# Designing a minibinder for the JmjC domain of human hairless

This site on the JmjC domain of human lysine-specific demethylase hairless mixes aromatic and aliphatic side chains with charged ones, spread over strands, loops and helices. A binder has to cover the greasy parts without stripping water from polar groups that it cannot then satisfy.

Target sequence: DTSRVENLAASLPLPEYCALHGKLNLASYLPPGLALRPLEPQLWAAYGVSPHRGHLGTKNLCVEVADLVSILVHADTPLPAWHRAQKDFLSGLDGEGLWSPGSQVSTVWHVFRAQDAQRIRRFLQMVCPAGAGALEPGAPGSCYLDAGLRRRLREEWGVSCWTLLQAPGEAVLVPAGAPHQVQGLVSTVSVTQHFLSPETSALSAQLCHQGP

Starting binder, 67 residues: MSALLEVKFKRKDGSGDTKILVVVLYPESQLKRTIELYDELSADPDNEWEIDSLQAVDVDGKILEKR

Here is the predicted structure of the unmutated complex.
Amino acid sequence: DTSRVENLAASLPLPEYCALHGKLNLASYLPPGLALRPLEPQLWAAYGVSPHRGHLGTKNLCVEVADLVSILVHADTPLPAWHRAQKDFLSGLDGEGLWSPGSQVSTVWHVFRAQDAQRIRRFLQMVCPAGAGALEPGAPGSCYLDAGLRRRLREEWGVSCWTLLQAPGEAVLVPAGAPHQVQGLVSTVSVTQHFLSPETSALSAQLCHQGP
Amino acid sequence: MSALLEVKFKRKDGSGDTKILVVVLYPESQLKRTIELYDELSADPDNEWEIDSLQAVDVDGKILEKR
Repeated sequence: DTSRVENLAASLPLPEYCALHGKLNLASYLPPGLALRPLEPQLWAAYGVSPHRGHLGTKNLCVEVADLVSILVHADTPLPAWHRAQKDFLSGLDGEGLWSPGSQVSTVWHVFRAQDAQRIRRFLQMVCPAGAGALEPGAPGSCYLDAGLRRRLREEWGVSCWTLLQAPGEAVLVPAGAPHQVQGLVSTVSVTQHFLSPETSALSAQLCHQGP
Repeated sequence: MSALLEVKFKRKDGSGDTKILVVVLYPESQLKRTIELYDELSADPDNEWEIDSLQAVDVDGKILEKR
């Protein structure tokens, strides 16, 4: 399994940005042990979320302090009994960003602007009271914004998002500070890696300063 | 204003599928510089990937750049 991760990590696009020793990856210049996130590629396996349970995320809404790249390296075939429900779910997305129509869509991302993060925190406090507003990755009380909540956020709070449909073999890059959430329509395996681009390094430093 | 930049990369040697897709969210003021950096990396002979297609959109879906 580690050899699969190493082979796939070696195929990352833009290695100058994403690779552990990339010349545009500012984390490559940090002393070992000072990085806020692991710099090596990490393999994530996740169970898919039934289309019937569209209010649950594979990764609930969160903000990373570093740039993130995630490559979808494997996705299960959808169960036949869920096929129509998945098709209905996909047809209900607001996404005009179907830049891979006809591809096997396995994972849905919603990505928000970094400048909207605080407004989103306030929204979560209004709609998800127990522990709401936690945007740290993996924190207790994190929330997944289902279609209804995203509609309210857009219509009542003026906050829109991009909807990205990811198929196997595709990479998604999320800049530091951008709130995002992920829902796997099937069980998946992905490779993720953090990096520090020059374009976002000031924001990354600011986010680290605010944390404990 | 933020922009979503969608870039499809393909291998320069033509040996494989062009399935590596990079999606990046940047302030609109940085969009041109970011595209220029991707063009520079694409032109680097040590980089095995080149741009196949590129599109930038704002959060409302308005196309800001496409090629």

All structures and binding effects here come from computation, not experiment. Each candidate is made from the current lead, initially the starting binder, and compared with it.

## E6W, V23Y and Q30N

These substitutions put aromatics on binder strands 1 and 2 and shorten an amide in helix 1. The starting binder cannot be reliably placed on the target, so the partners of its Glu6, Val23 and Gln30 are unknown. Predicted affinity is about the same. The candidate cannot be placed either and is dropped.

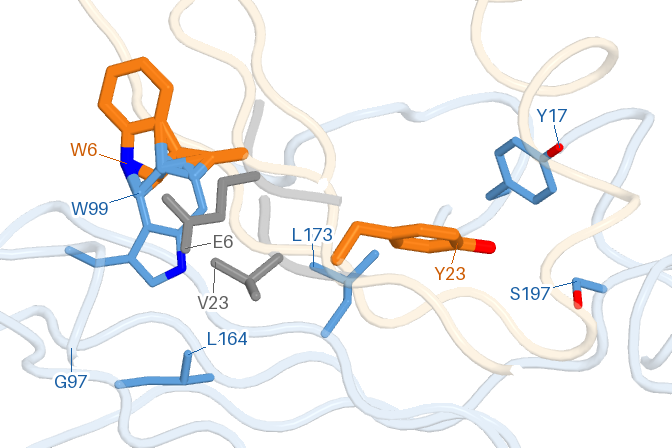
V23Y and E6W (old side chains gray, new ones orange), with target residues in blue, including Tyr17, Trp99 and Leu173. The close-ups each come from a single predicted structure, whose polar contacts are dashed; a bond that most other predictions lack is treated as absent in the text.

## S2F

Binder Ser2, a loop residue with no known partner, becomes phenylalanine. S2F leaves the design an about equally good binder in the prediction. An extra ring here does not define a binding mode, and serine stays.

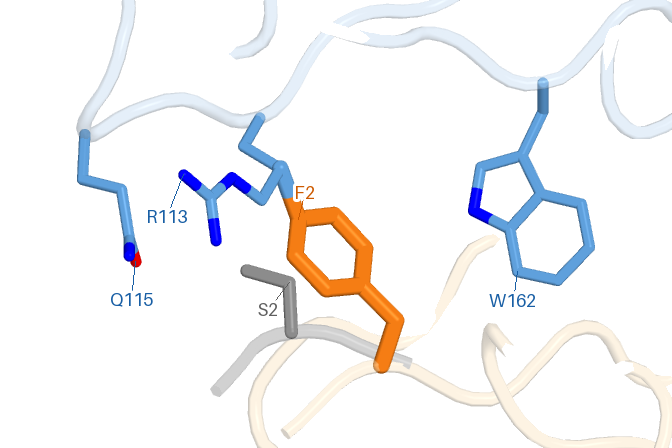
S2F with target Arg113, Gln115 and Trp162.

## L25I

Here L25I is examined, which moves the branch point of binder Leu25, a strand 2 residue of unknown contacts. Predicted binding is essentially unaffected. Placement remains uncertain, and the current lead stands.

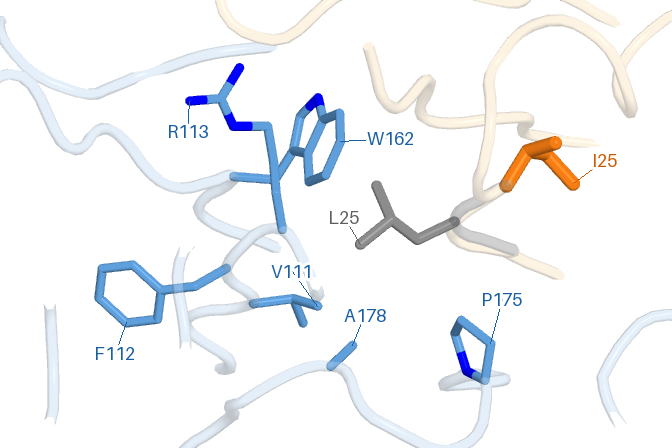
L25I with target Val111, Trp162 and Pro175.

## L25M

The same leucine becomes a flexible, unbranched methionine. In silico, affinity is on par with the current lead. Neither hydrophobic alternative settles the binder onto the target, so it keeps Leu25.

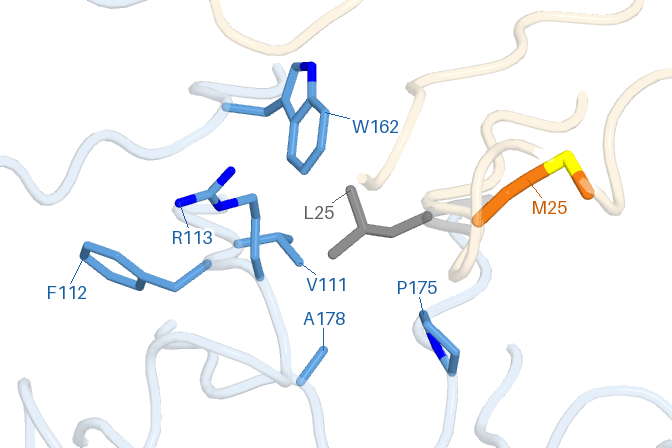
L25M with target Val111, Trp162 and Pro175.

## E6F

Binder Glu6, still without an assigned partner on strand 1, trades its charge for a phenyl ring. For this binder, E6F probably hinders predicted binding and is discarded. There are no trustworthy contacts to explain why.

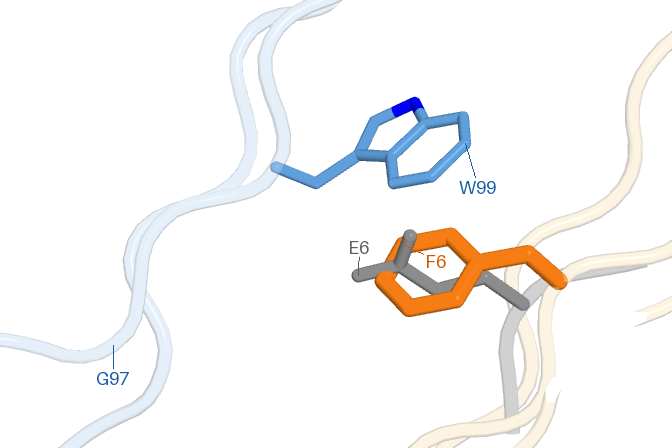
E6F with target Gly97 and Trp99.

## Y26V

Binder Tyr26, in the loop after strand 2 and of unknown contacts, shrinks to valine. Computed affinity seems lower than the current lead's, though with some doubt. The complex is too uncertain to suggest a cause, and tyrosine stays.

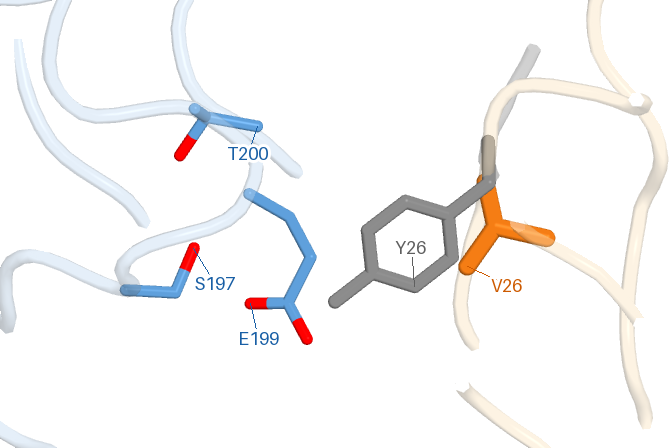
Y26V with target Ser197, Glu199 and Thr200.

## Y26N

The same tyrosine becomes a small, polar asparagine. Y26N leaves the design a roughly equal binder by prediction, still unplaced, and is not kept. The ring itself appears dispensable at this stage.

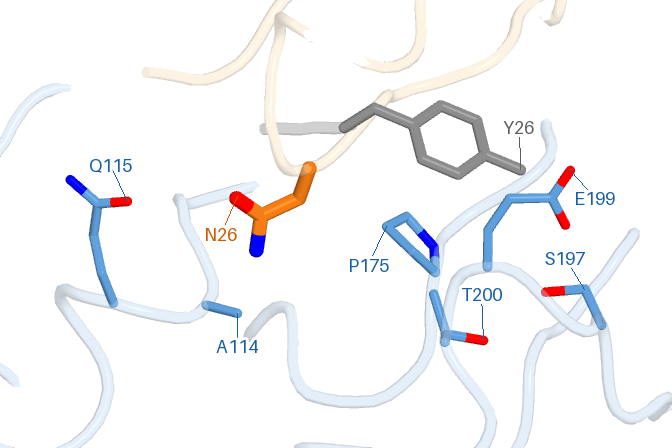
Y26N with target Ala114, Pro175 and Glu199.

## S2F, V24W and V57L

Here larger side chains are examined at binder Ser2 (loop), Val24 (strand 2) and Val57 (strand 3), none with established contacts. Modelled binding is diminished, and the current lead stands. With three changes and no dependable geometry, the cause stays open.

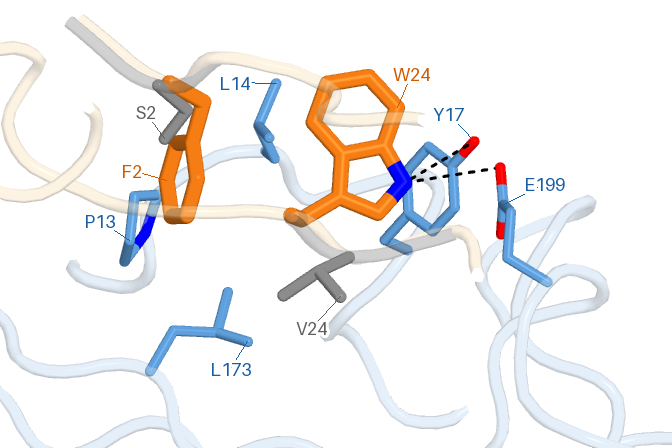
V24W and S2F with target Leu14, Tyr17 and Leu173, the old binder overlaid on the new pose.

## L4N and V24L

Binder Leu4 on strand 1 turns polar while Val24 on strand 2 grows; neither has known partners. In silico, affinity declines relative to the current lead, and both substitutions are dropped. Each lowers strand propensity, a possible cause, but no reliable complex is available to check.

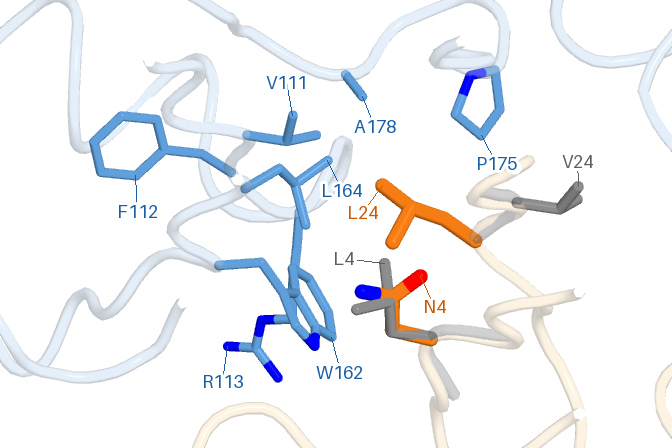
V24L and L4N with target Val111, Trp162 and Leu164, the old binder overlaid on the new pose.

## K19F

Binder Lys19, on strand 2 with no identified partner, exchanges its positive charge for an aromatic ring. For this binder, K19F is predicted to be roughly binding-neutral. Its position on the target remains unresolved, and lysine stays.

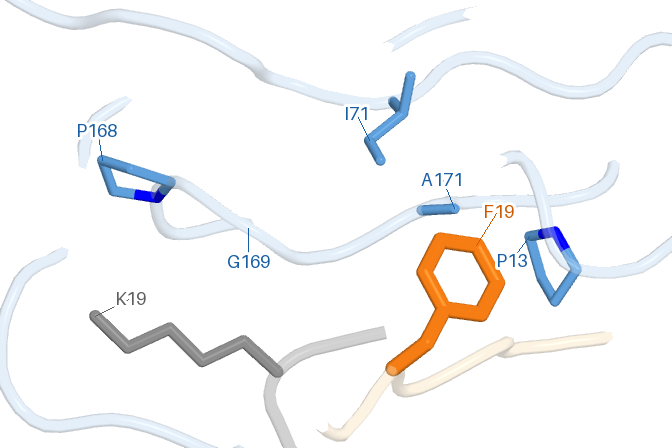
K19F with target Pro13, Pro168 and Ala171.

## I20V and V22R

On binder strand 2, Ile20 loses a carbon and Val22 becomes a long, cationic arginine; their prior contacts are unknown. The candidate's computed affinity is higher than the current lead's, so both substitutions are carried forward.

A defined interface now appears. Binder Val20 rests against target Glu170 and forms a backbone hydrogen bond with target Ala171. Binder Arg22 pairs its backbone with target Ala171 and Leu173. It also lies against target Leu164, hydrogen-bonds to the backbone of Leu165 and forms a salt bridge with Glu170. That charge pair plausibly fixes the register of the paired strands, although neither substitution is tested alone.

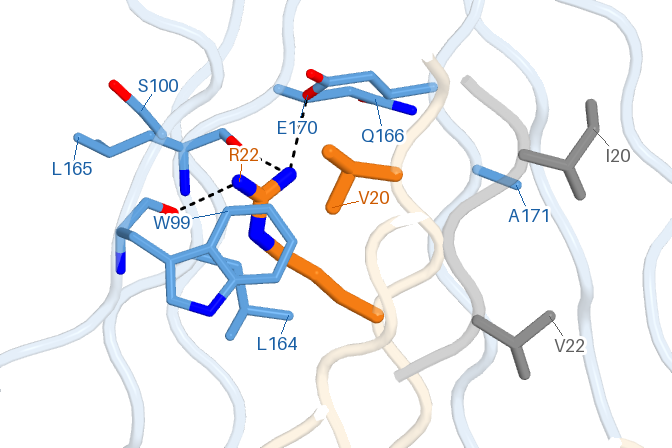
V22R and I20V with target Leu164, Leu165, Glu170 and Ala171.

## L4W and Q30H

Binder Leu4, which lies against target Trp162 and Leu164 from strand 1, becomes tryptophan. Binder Gln30 in helix 1, touching target Glu199, becomes histidine. The pair leaves the design a far weaker binder by prediction and is rejected.

The defined binding mode disappears. An indole may be too bulky for the space leucine fills, or histidine may fit poorly beside the glutamate; the two effects cannot be separated.

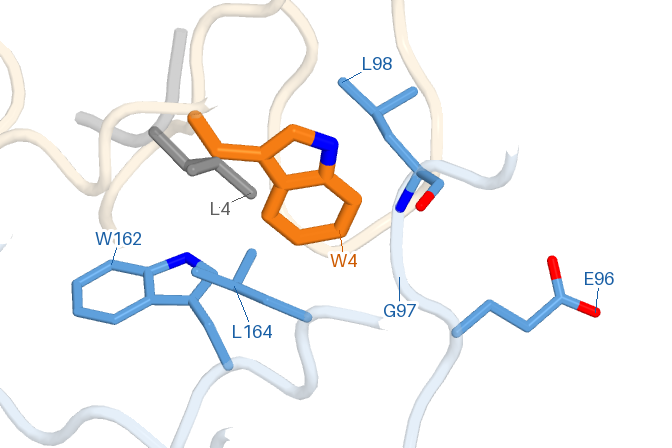
L4W with target Leu98, Trp162 and Leu164.

## T34V

Here T34V is examined, swapping a hydroxyl for a methyl on binder Thr34, which contacts target Leu14 from helix 1. Modelled binding is enhanced, and the candidate becomes the current lead.

Val34 keeps target Leu14 and also reaches Tyr17. Nearby, binder Arg33 gains contact with target Tyr17 and Leu24, and binder Leu37 with target Glu16, while binder Val20 no longer rests against target Glu170. Valine has nearly the shape of threonine, so the likely benefit is covering a hydrophobic patch without the cost of burying a hydroxyl.

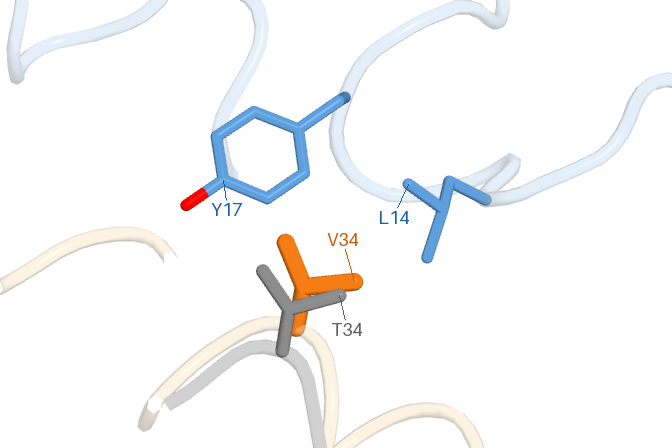
T34V with target Leu14 and Tyr17.

## S2K, R33L and S53D

All three substitutions alter charge. Binder Ser2, in a loop, sits against target Trp162, and binder Ser53 on strand 3 grazes target Trp99. Binder Arg33 in helix 1 touches target Tyr17 and Leu24 and forms a salt bridge with Glu199. In silico, affinity declines sharply relative to the current lead, which stands.

The candidate can no longer be placed with confidence. Losing the salt bridge is a plausible cause, but new charges beside the two target tryptophans could also contribute.

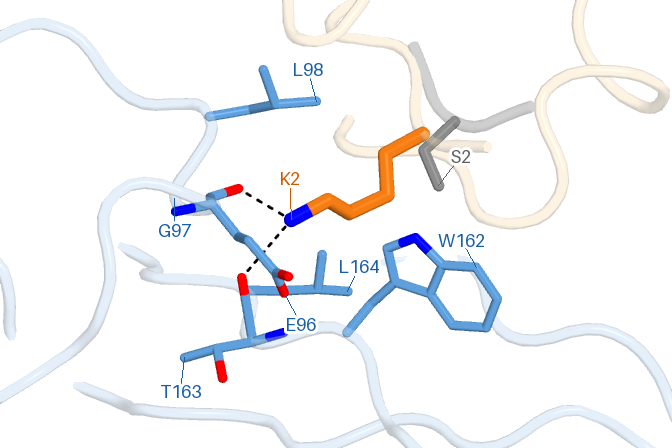
S2K with target Glu96, Trp162 and Leu164, the old binder overlaid on the new pose.

## L21V, Y26T and Y38F

Three binder side chains get smaller. Leu21 on strand 2 touches target Ala171; Tyr26 in the loop meets target Ala114, Pro175 and Leu203; and Tyr38 in helix 1 lies against target Leu14. For this binder, the combination helps predicted binding greatly, and all three substitutions are kept.

Binder Val21 now contacts target Pro13, binder Thr26 retains only target Pro175, and binder Phe38 covers target Pro13 and Leu14. Elsewhere, binder Gln30 gains hydrogen bonds to target Tyr17 and Glu199, and binder Ser2 reaches target Arg113. Binder Leu37 parts from target Glu16, and the backbone hydrogen bond between binder Val57 and target Trp162 is lost. Less bulk and a more hydrophobic ring may let the helix seat better, though no single substitution can be credited.

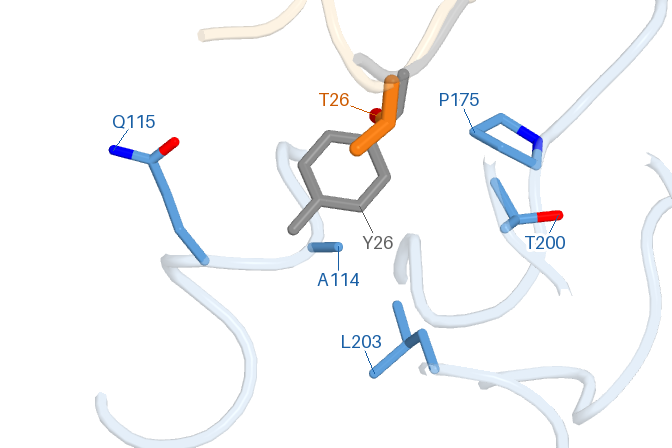
Y26T with target Ala114, Pro175 and Leu203.

## The resulting design and its interface

The best design carries I20V, L21V, V22R, Y26T, T34V and Y38F. It is predicted to bind far better than the starting binder, with a confidently modelled interface.

Final sequence: MSALLEVKFKRKDGSGDTKVVRVVLTPESQLKRVIELFDELSADPDNEWEIDSLQAVDVDGKILEKR

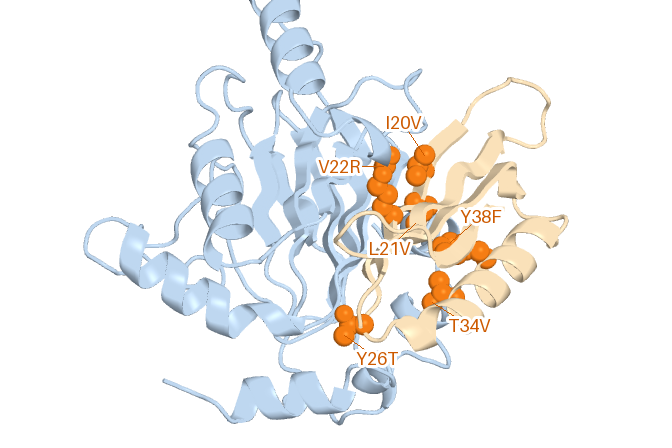
The whole final complex, target pale blue and binder pale orange, with side chains that differ from the start as orange spheres.

The predictions favor a binder strand whose backbone pairs with target Ala171 and Leu173. Along it, arginine at 22 meets target Glu170, while compact valines at 20, 21, 23 and 24 cover nonpolar surface. Leucine at binder position 4 fits against target Trp162 and Leu164, and a small threonine at 26 suffices beside target Pro175.

On the binder helix, they favor hydrophobic Val34, Leu37 and Phe38 over the patch formed by target Pro13, Leu14 and Tyr17, with binder Gln30 and Arg33 as polar partners for target Glu199.

The predictions argue against threonine at binder position 34 and, tentatively, phenylalanine at 6 or valine at 26. Enlarging binder Val24, replacing Leu4, Gln30 or Arg33, and adding charge at 2 or 53 also look risky, though each is tested only alongside other substitutions.